User: The target is RNA 2',3'-cyclic phosphodiesterase from Rhodothermales.
Target sequence: MRLFVALDLPDAVREPLAAWRADVPDARWVPAERLHLTLRFLGETSEGMTNAITGHLERIRRRPVPIATGDLIRLPSARRPRALAVRVNETAPLGALVSRLGEALGRAGAPAADHELLPHVTLARVRQPDPAAIRKALRGLDPPEAEGVATSFSLVESRQTPDGPEYVTLLRVPLAETPTASGG
Starting minibinder sequence: SSEVLERLKEHKGNPDIKVPVDIKLDEDGPTMTFSGYLDKDDIVHLIAYNPLEFKFSIDEFLDIINQ

A model of the two together, with the target as the first chain:
């Protein structure tokens, strides 16, 4: 299974990002249901490792994470703008969740992360990017502005289809300040 | 620089080992880190955490990291 861990976007963030458009040639805009903030890419993962990861992730208890979007970025670079994305501001709560994820994934036997996270949400992919045309299309535009509070993160399987990747949520873990004890 | 390419070549054809690749988003902007992999056909794969994968020839890759 090809897996990643994503912070689930609250509607207050998802909706403005899904509605934002620019006249970018050859853009394929990410539909609302596929917008997300990747916290960790796991790659090809065996069934046994997936089960171990699931068990460790579901035990995480962390508070909700405030999200605020920042500047538009072109990925992997302005010279090669194959994707358009918006940055998400780095905050102490986000950093703490990422650190806790690293600990849990390490205990499951997953490899350690080898680089720092640059939080972002991909808005569109561009099949044959023309950097000058894209720069012109973005000139003078304000980035989508959104803020909200994320209340869950998910373990997601990415499946390749003829129409691009499709995502299947394998596990959703709530983020809450105090877990409510179940009535006995 | 070609230092990143040499690290990618050390694990050529092994998709289980990724090399961090730092790319500046704009000339004066922040740096973004990708997970890099060089396949057996000399195509560089850059992965940006959102199963967003970019594929480049070695020449294209060098253009990206040298500016």

Advisor: All structures and binding effects here are computed, and only experiments could confirm them.

User: With the starting binder as the template, is the K18→R design a stronger or weaker binder?

Advisor: Weaker, by prediction. This binder loop position keeps its positive charge, but neither version has a reliable placement on the target, so contacts cannot explain the drop.

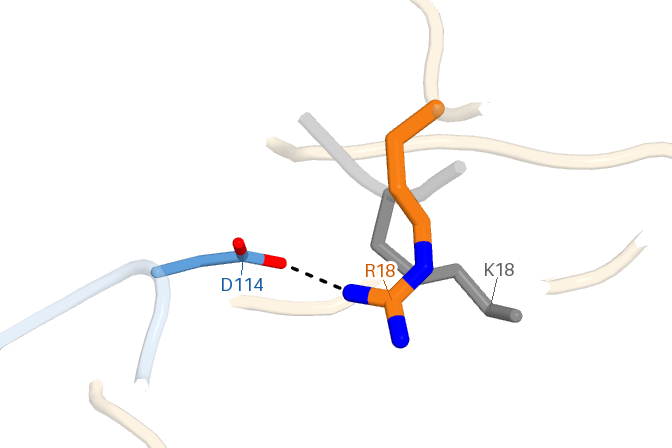
K18→R near target D114, with the old side chain gray, the new one orange and target residues blue. Dashes in these pictures mark polar contacts in a single prediction; the text counts only contacts that most of the models share.

User: Do I23→E and E60→A together leave binding unchanged?

Advisor: No, predicted binding goes down. The binder's first strand gains a charge and its second helix loses one. The docking stays uncertain, and neither change can be blamed alone.

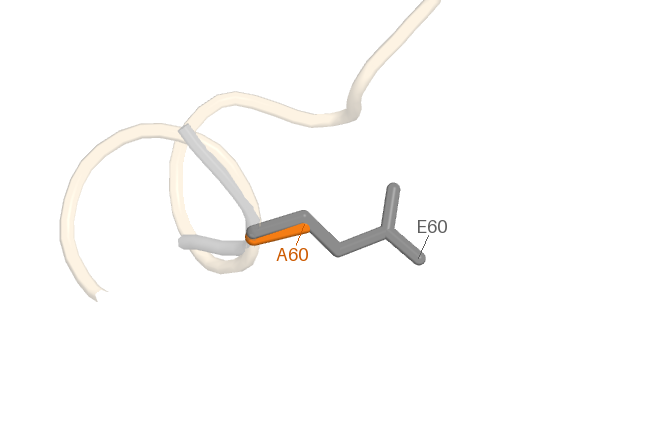
E60→A, with the old binder laid onto the new pose and no target residue close enough to draw.

User: I'm worried M32→I might wreck binding. Should I be?

Advisor: Somewhat, as binding is predicted to worsen. A flexible hydrophobic side chain in the binder's second strand becomes a branched one, with no dependable contacts before or after.

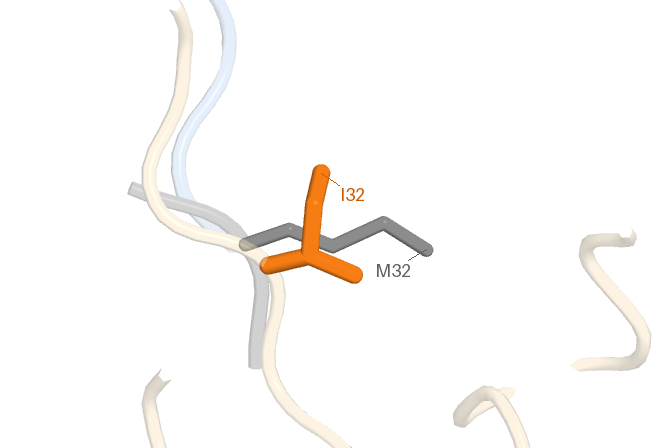
M32→I, with the old binder superimposed on the new pose and no target residue in drawing range.

User: Does E60→K make this a weaker binder?

Advisor: Yes, it is expected to be weaker. The change reverses a charge on the binder's second helix, but with the complex unresolved I cannot point to a particular repulsion.

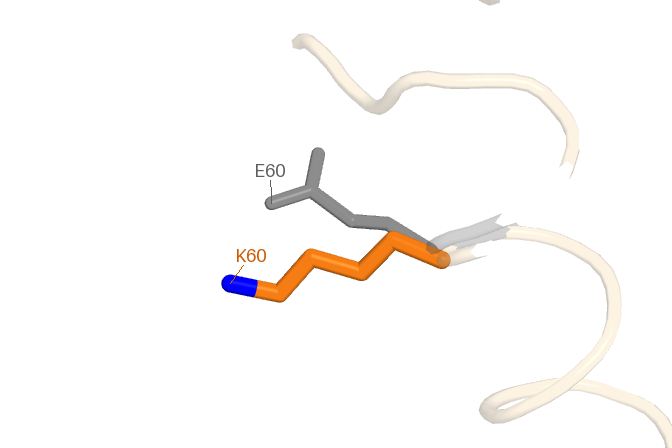
E60→K, with the old binder overlaid on the new pose and no target residue near enough to show.

User: Good or bad for binding: F54→Y?

Advisor: Neither, as the prediction is about level. F54, in the binder's fourth strand, has no trustworthy placement, whereas Y54 rests against target L75, P76, R82 and A83. That patch appears to accept an aromatic ring, but with no overall gain the template keeps F54.

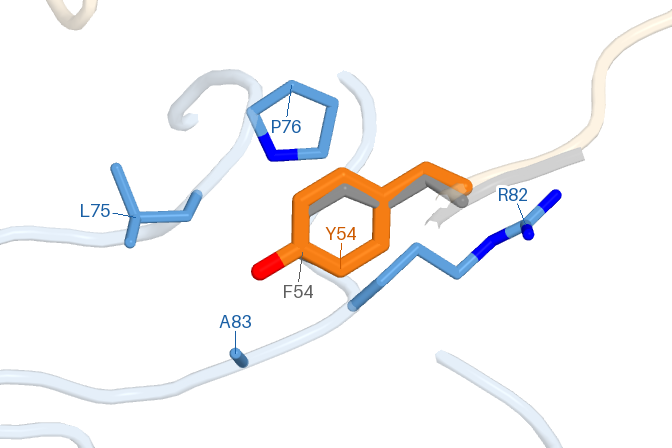
F54→Y with target L75, P76, R82 and A83.

User: Would N50→K strengthen the binder's grip?

Advisor: No, the modelled grip weakens. A small neutral side chain in a binder loop becomes long and positive. Neither version settles on the target, so the cause is unclear.

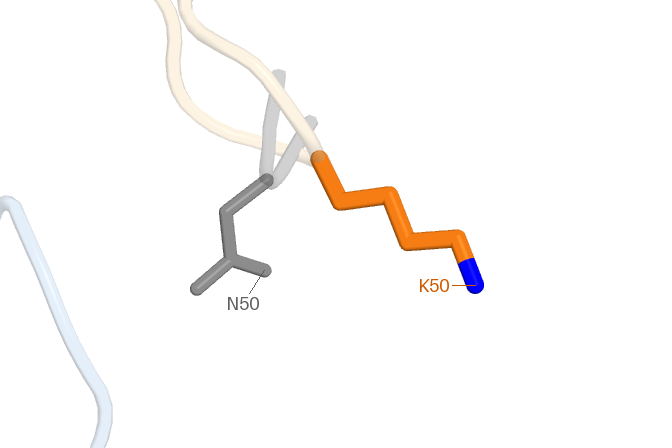
N50→K, with the old binder laid onto the new pose and no target residue within drawing range.

User: Is the K24→Q design stronger or weaker than the template?

Advisor: It is predicted to be weaker. The binder's first strand loses a positive charge, and there are no reliable contacts to compare.

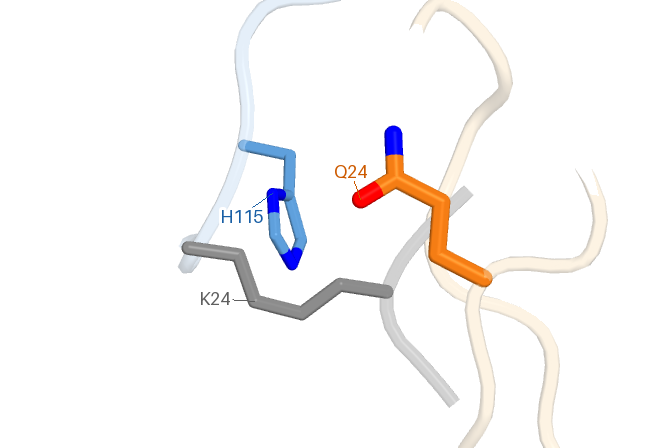
K24→Q with target H115.

User: Does pairing P20→A with P30→L leave binding as it is?

Advisor: No, computed binding falls. The binder loses a proline from its first strand and another from a loop. That could loosen its backbone, but the docking remains uncertain and the two effects cannot be separated.

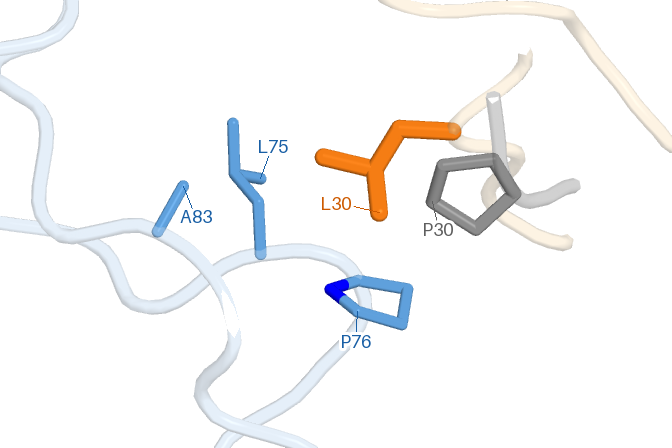
P30→L with target L75, P76 and A83, the old binder overlaid on the new pose.

User: Should I worry that F56→H harms binding?

Advisor: Yes, the prediction is worse. A hydrophobic ring in the binder's fourth strand becomes smaller and more polar, though neither has a well-defined place on the target.

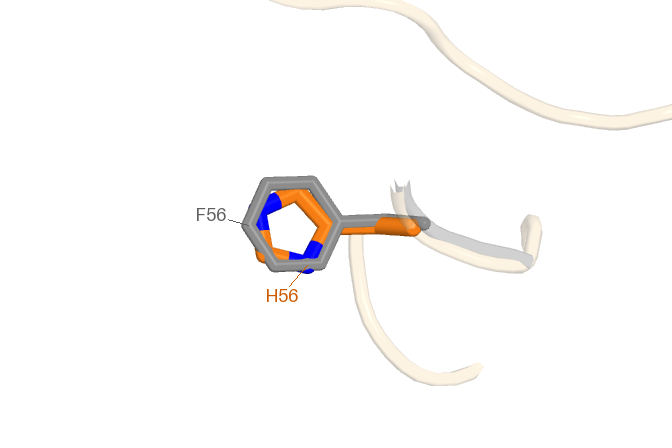
F56→H, with the old binder superimposed on the new pose and no target residue close enough to show.

User: Do L52→H and E60→S make it a weaker binder?

Advisor: Yes, weaker in the model. The binder's fourth strand gains a polar ring while its second helix loses an acid, and no dependable interface emerges. Every replacement of E60 so far accompanies a decline, but only E60→K isolates that position.

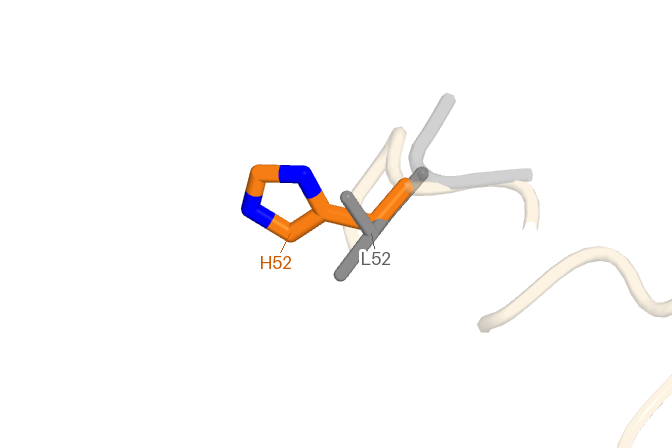
L52→H, with the old binder laid onto the new pose and no target residue near enough to draw.

User: Is L25→H good or bad for binding?

Advisor: Bad, according to the prediction. A binder loop trades a hydrophobic side chain for a polar one, and the placement is too doubtful in both to say why that matters.

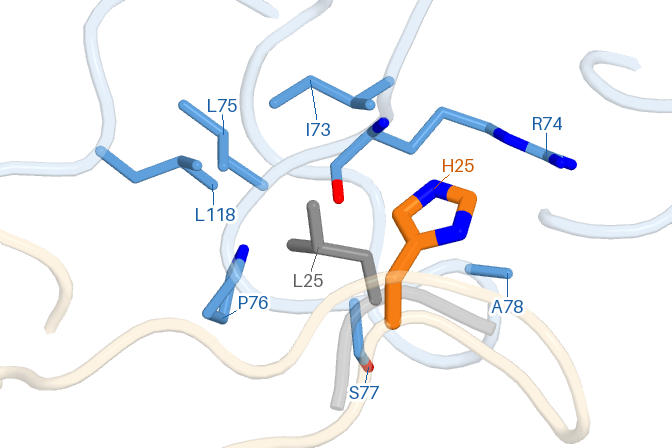
L25→H with target I73, R74, L75, P76, S77, A78 and L118.

User: Would Y49→T with N50→H tighten the grip?

Advisor: No, the grip is expected to weaken. These neighbors share a binder loop, and without a credible complex I cannot attribute the loss to either. The template is still the starting sequence.

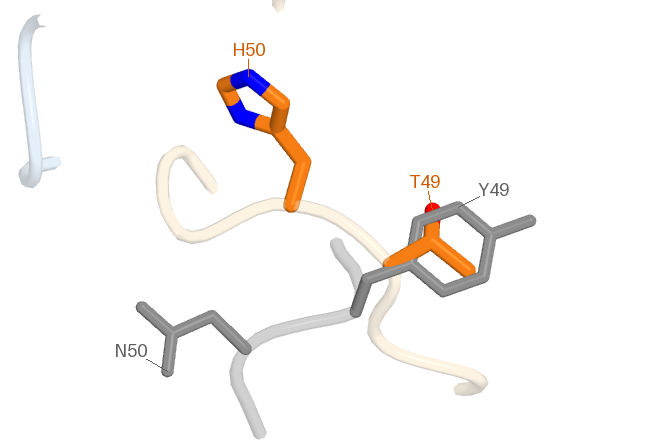
Y49→T and N50→H, with the old binder overlaid on the new pose and no target residue in drawing range.

User: Is the L52→E design a stronger or weaker binder than the template?

Advisor: Stronger, by prediction. With leucine at this fourth-strand position the binder has no settled placement, but E52 hydrogen-bonds to target H120 and T122. A carboxylate can accept hydrogen bonds that leucine cannot, which probably helps locate the binder. L52→E enters the template.

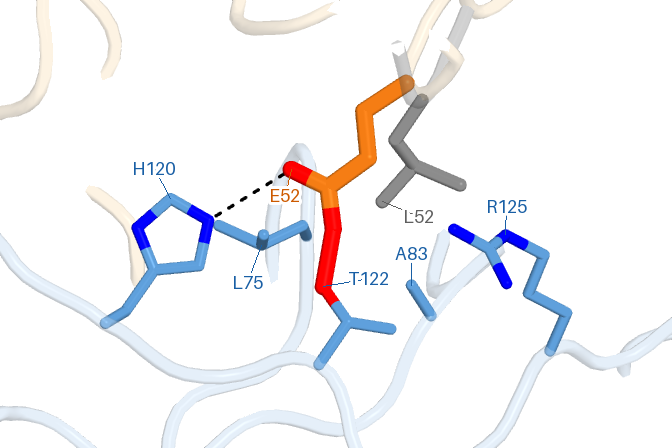
L52→E with target L75, A83, H120, T122 and R125.

User: Does S35→E leave binding unchanged?

Advisor: No, predicted binding drops sharply. S35, in the binder's second strand, hydrogen-bonds to target D114, and with glutamate there the reliable docking is lost altogether. A longer, negative side chain beside an aspartate plausibly brings repulsion and crowding. S35 stays.

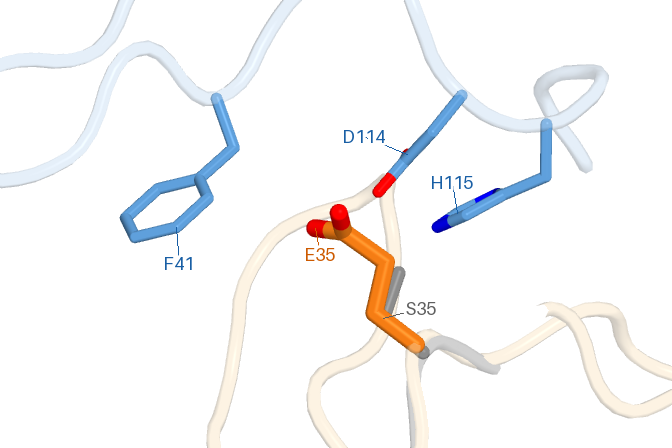
S35→E with target F41, D114 and H115, the variant laid onto the earlier design's pose.

User: I'm worried K55→P and S57→T might spoil binding. Should I be?

Advisor: No, they are predicted to enhance it. Binder position 55, in the fourth strand, keeps its backbone hydrogen bond to target R82, and loop position 57 has no lasting target contact either way. Elsewhere, binder E52 now packs against target T122. Proline may stiffen the backbone, but neither change can take the credit alone. Both join the template.

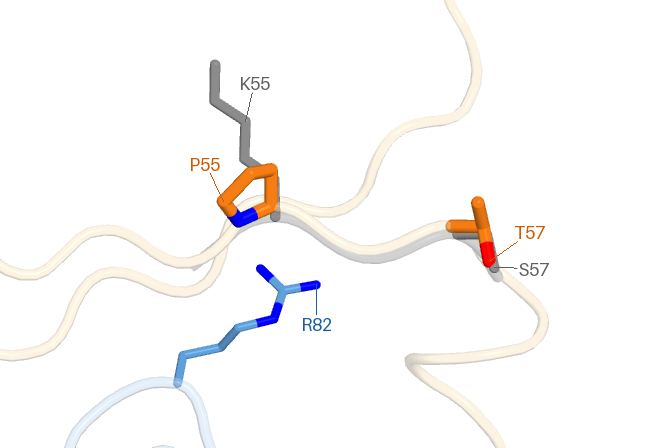
K55→P and S57→T with target R82.

User: Does P51→G make this a weaker binder?

Advisor: No, a much stronger one in the model. P51, in the binder's fourth strand, only grazes target H36 and S158, while G51 makes a backbone hydrogen bond to target R2.

Other contacts shift too. Binder P30 gains packing against target L118, binder S35 a hydrogen bond to target H115, and binder Y49 one to the backbone of target L39, while binder E52 stops packing against target T122. Glycine's small size and backbone freedom probably let the binder seat more closely. The template takes P51→G.

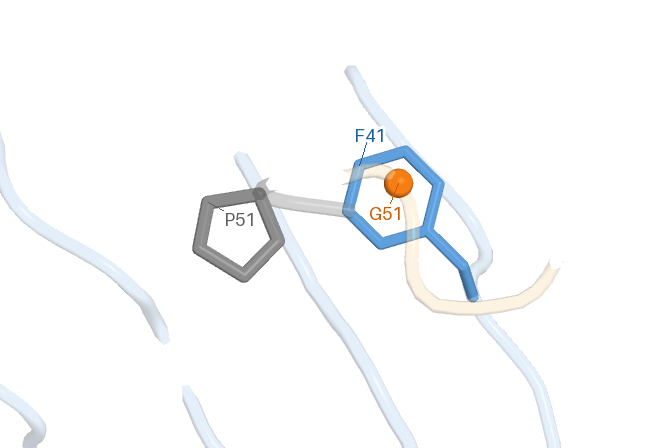
P51→G with target F41, the old binder superimposed on the new pose.

User: Good or bad for binding: F56→M?

Advisor: Good, as computed. Binder F56 lies against target P76, R80 and R82, whereas M56 touches only R80. Binder P30 gains contact with target I73, but binder I23 and L46 leave target P76, and binder P55 loses its backbone hydrogen bond to target R82.

Those losses make the gain hard to explain from contacts. Since histidine fares worse here, albeit on an earlier template, a flexible nonpolar chain may matter more than simply being smaller. F56→M is kept.

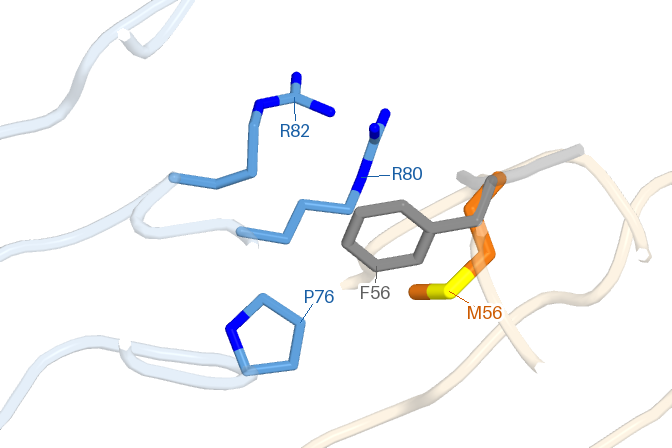
F56→M with target P76, R80 and R82.

User: Which design is best overall?

Advisor: This last one, carrying P51→G, L52→E, K55→P, F56→M and S57→T. It is predicted to bind far better than the start, with a confidently modelled interface.
Final sequence: SSEVLERLKEHKGNPDIKVPVDIKLDEDGPTMTFSGYLDKDDIVHLIAYNGEEFPMTIDEFLDIINQ

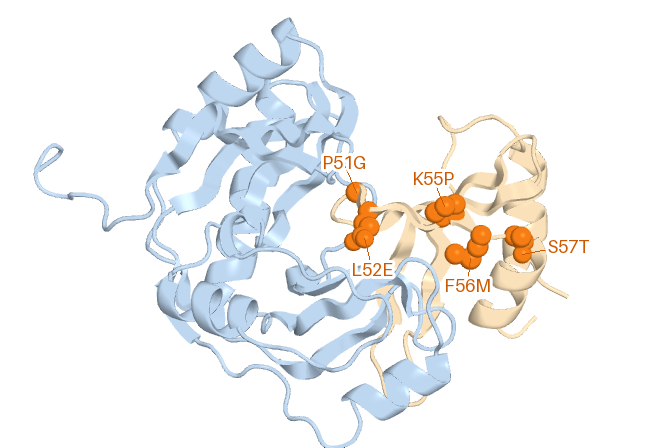
The whole final complex, with the target pale blue, the binder pale orange and side chains that differ from the start as orange spheres.

User: What does this target want from a binder?

Advisor: The predictions favor nonpolar side chains over the target's I73, L75, P76 and L118. Binder L25 covers I73 and L75, P30 covers I73 and L118, M32 covers L75 and L118, and F34, F54 and I64 meet P76. Binder L25 also makes a backbone hydrogen bond with target A78. Tyrosine looks tolerable at binder position 54, and methionine is preferred to phenylalanine at 56, against target R80.

Around that patch, the target's arginines suit acids. Binder D26 forms a salt bridge with target R74, E52 with R125, E60 with R80 and D63 with R79. Of these, only position 52 shows a gain from introducing the acid.

The predictions also favor glycine at binder position 51, for its backbone bond to target R2, and a small polar side chain at 35, which joins the backbone of binder T33 in hydrogen-bonding to target H115. Binder Y49 lies along target L39, R40 and H115 through L117, with binder N50 against target T38.

What they disfavor most clearly in the binder is glutamate at 35 and proline at 51. Histidine at 25 or 56, isoleucine at 32 and lysine at 50 or 60 also look unfavorable, though those results come from designs with no settled placement and are weaker guides to this interface.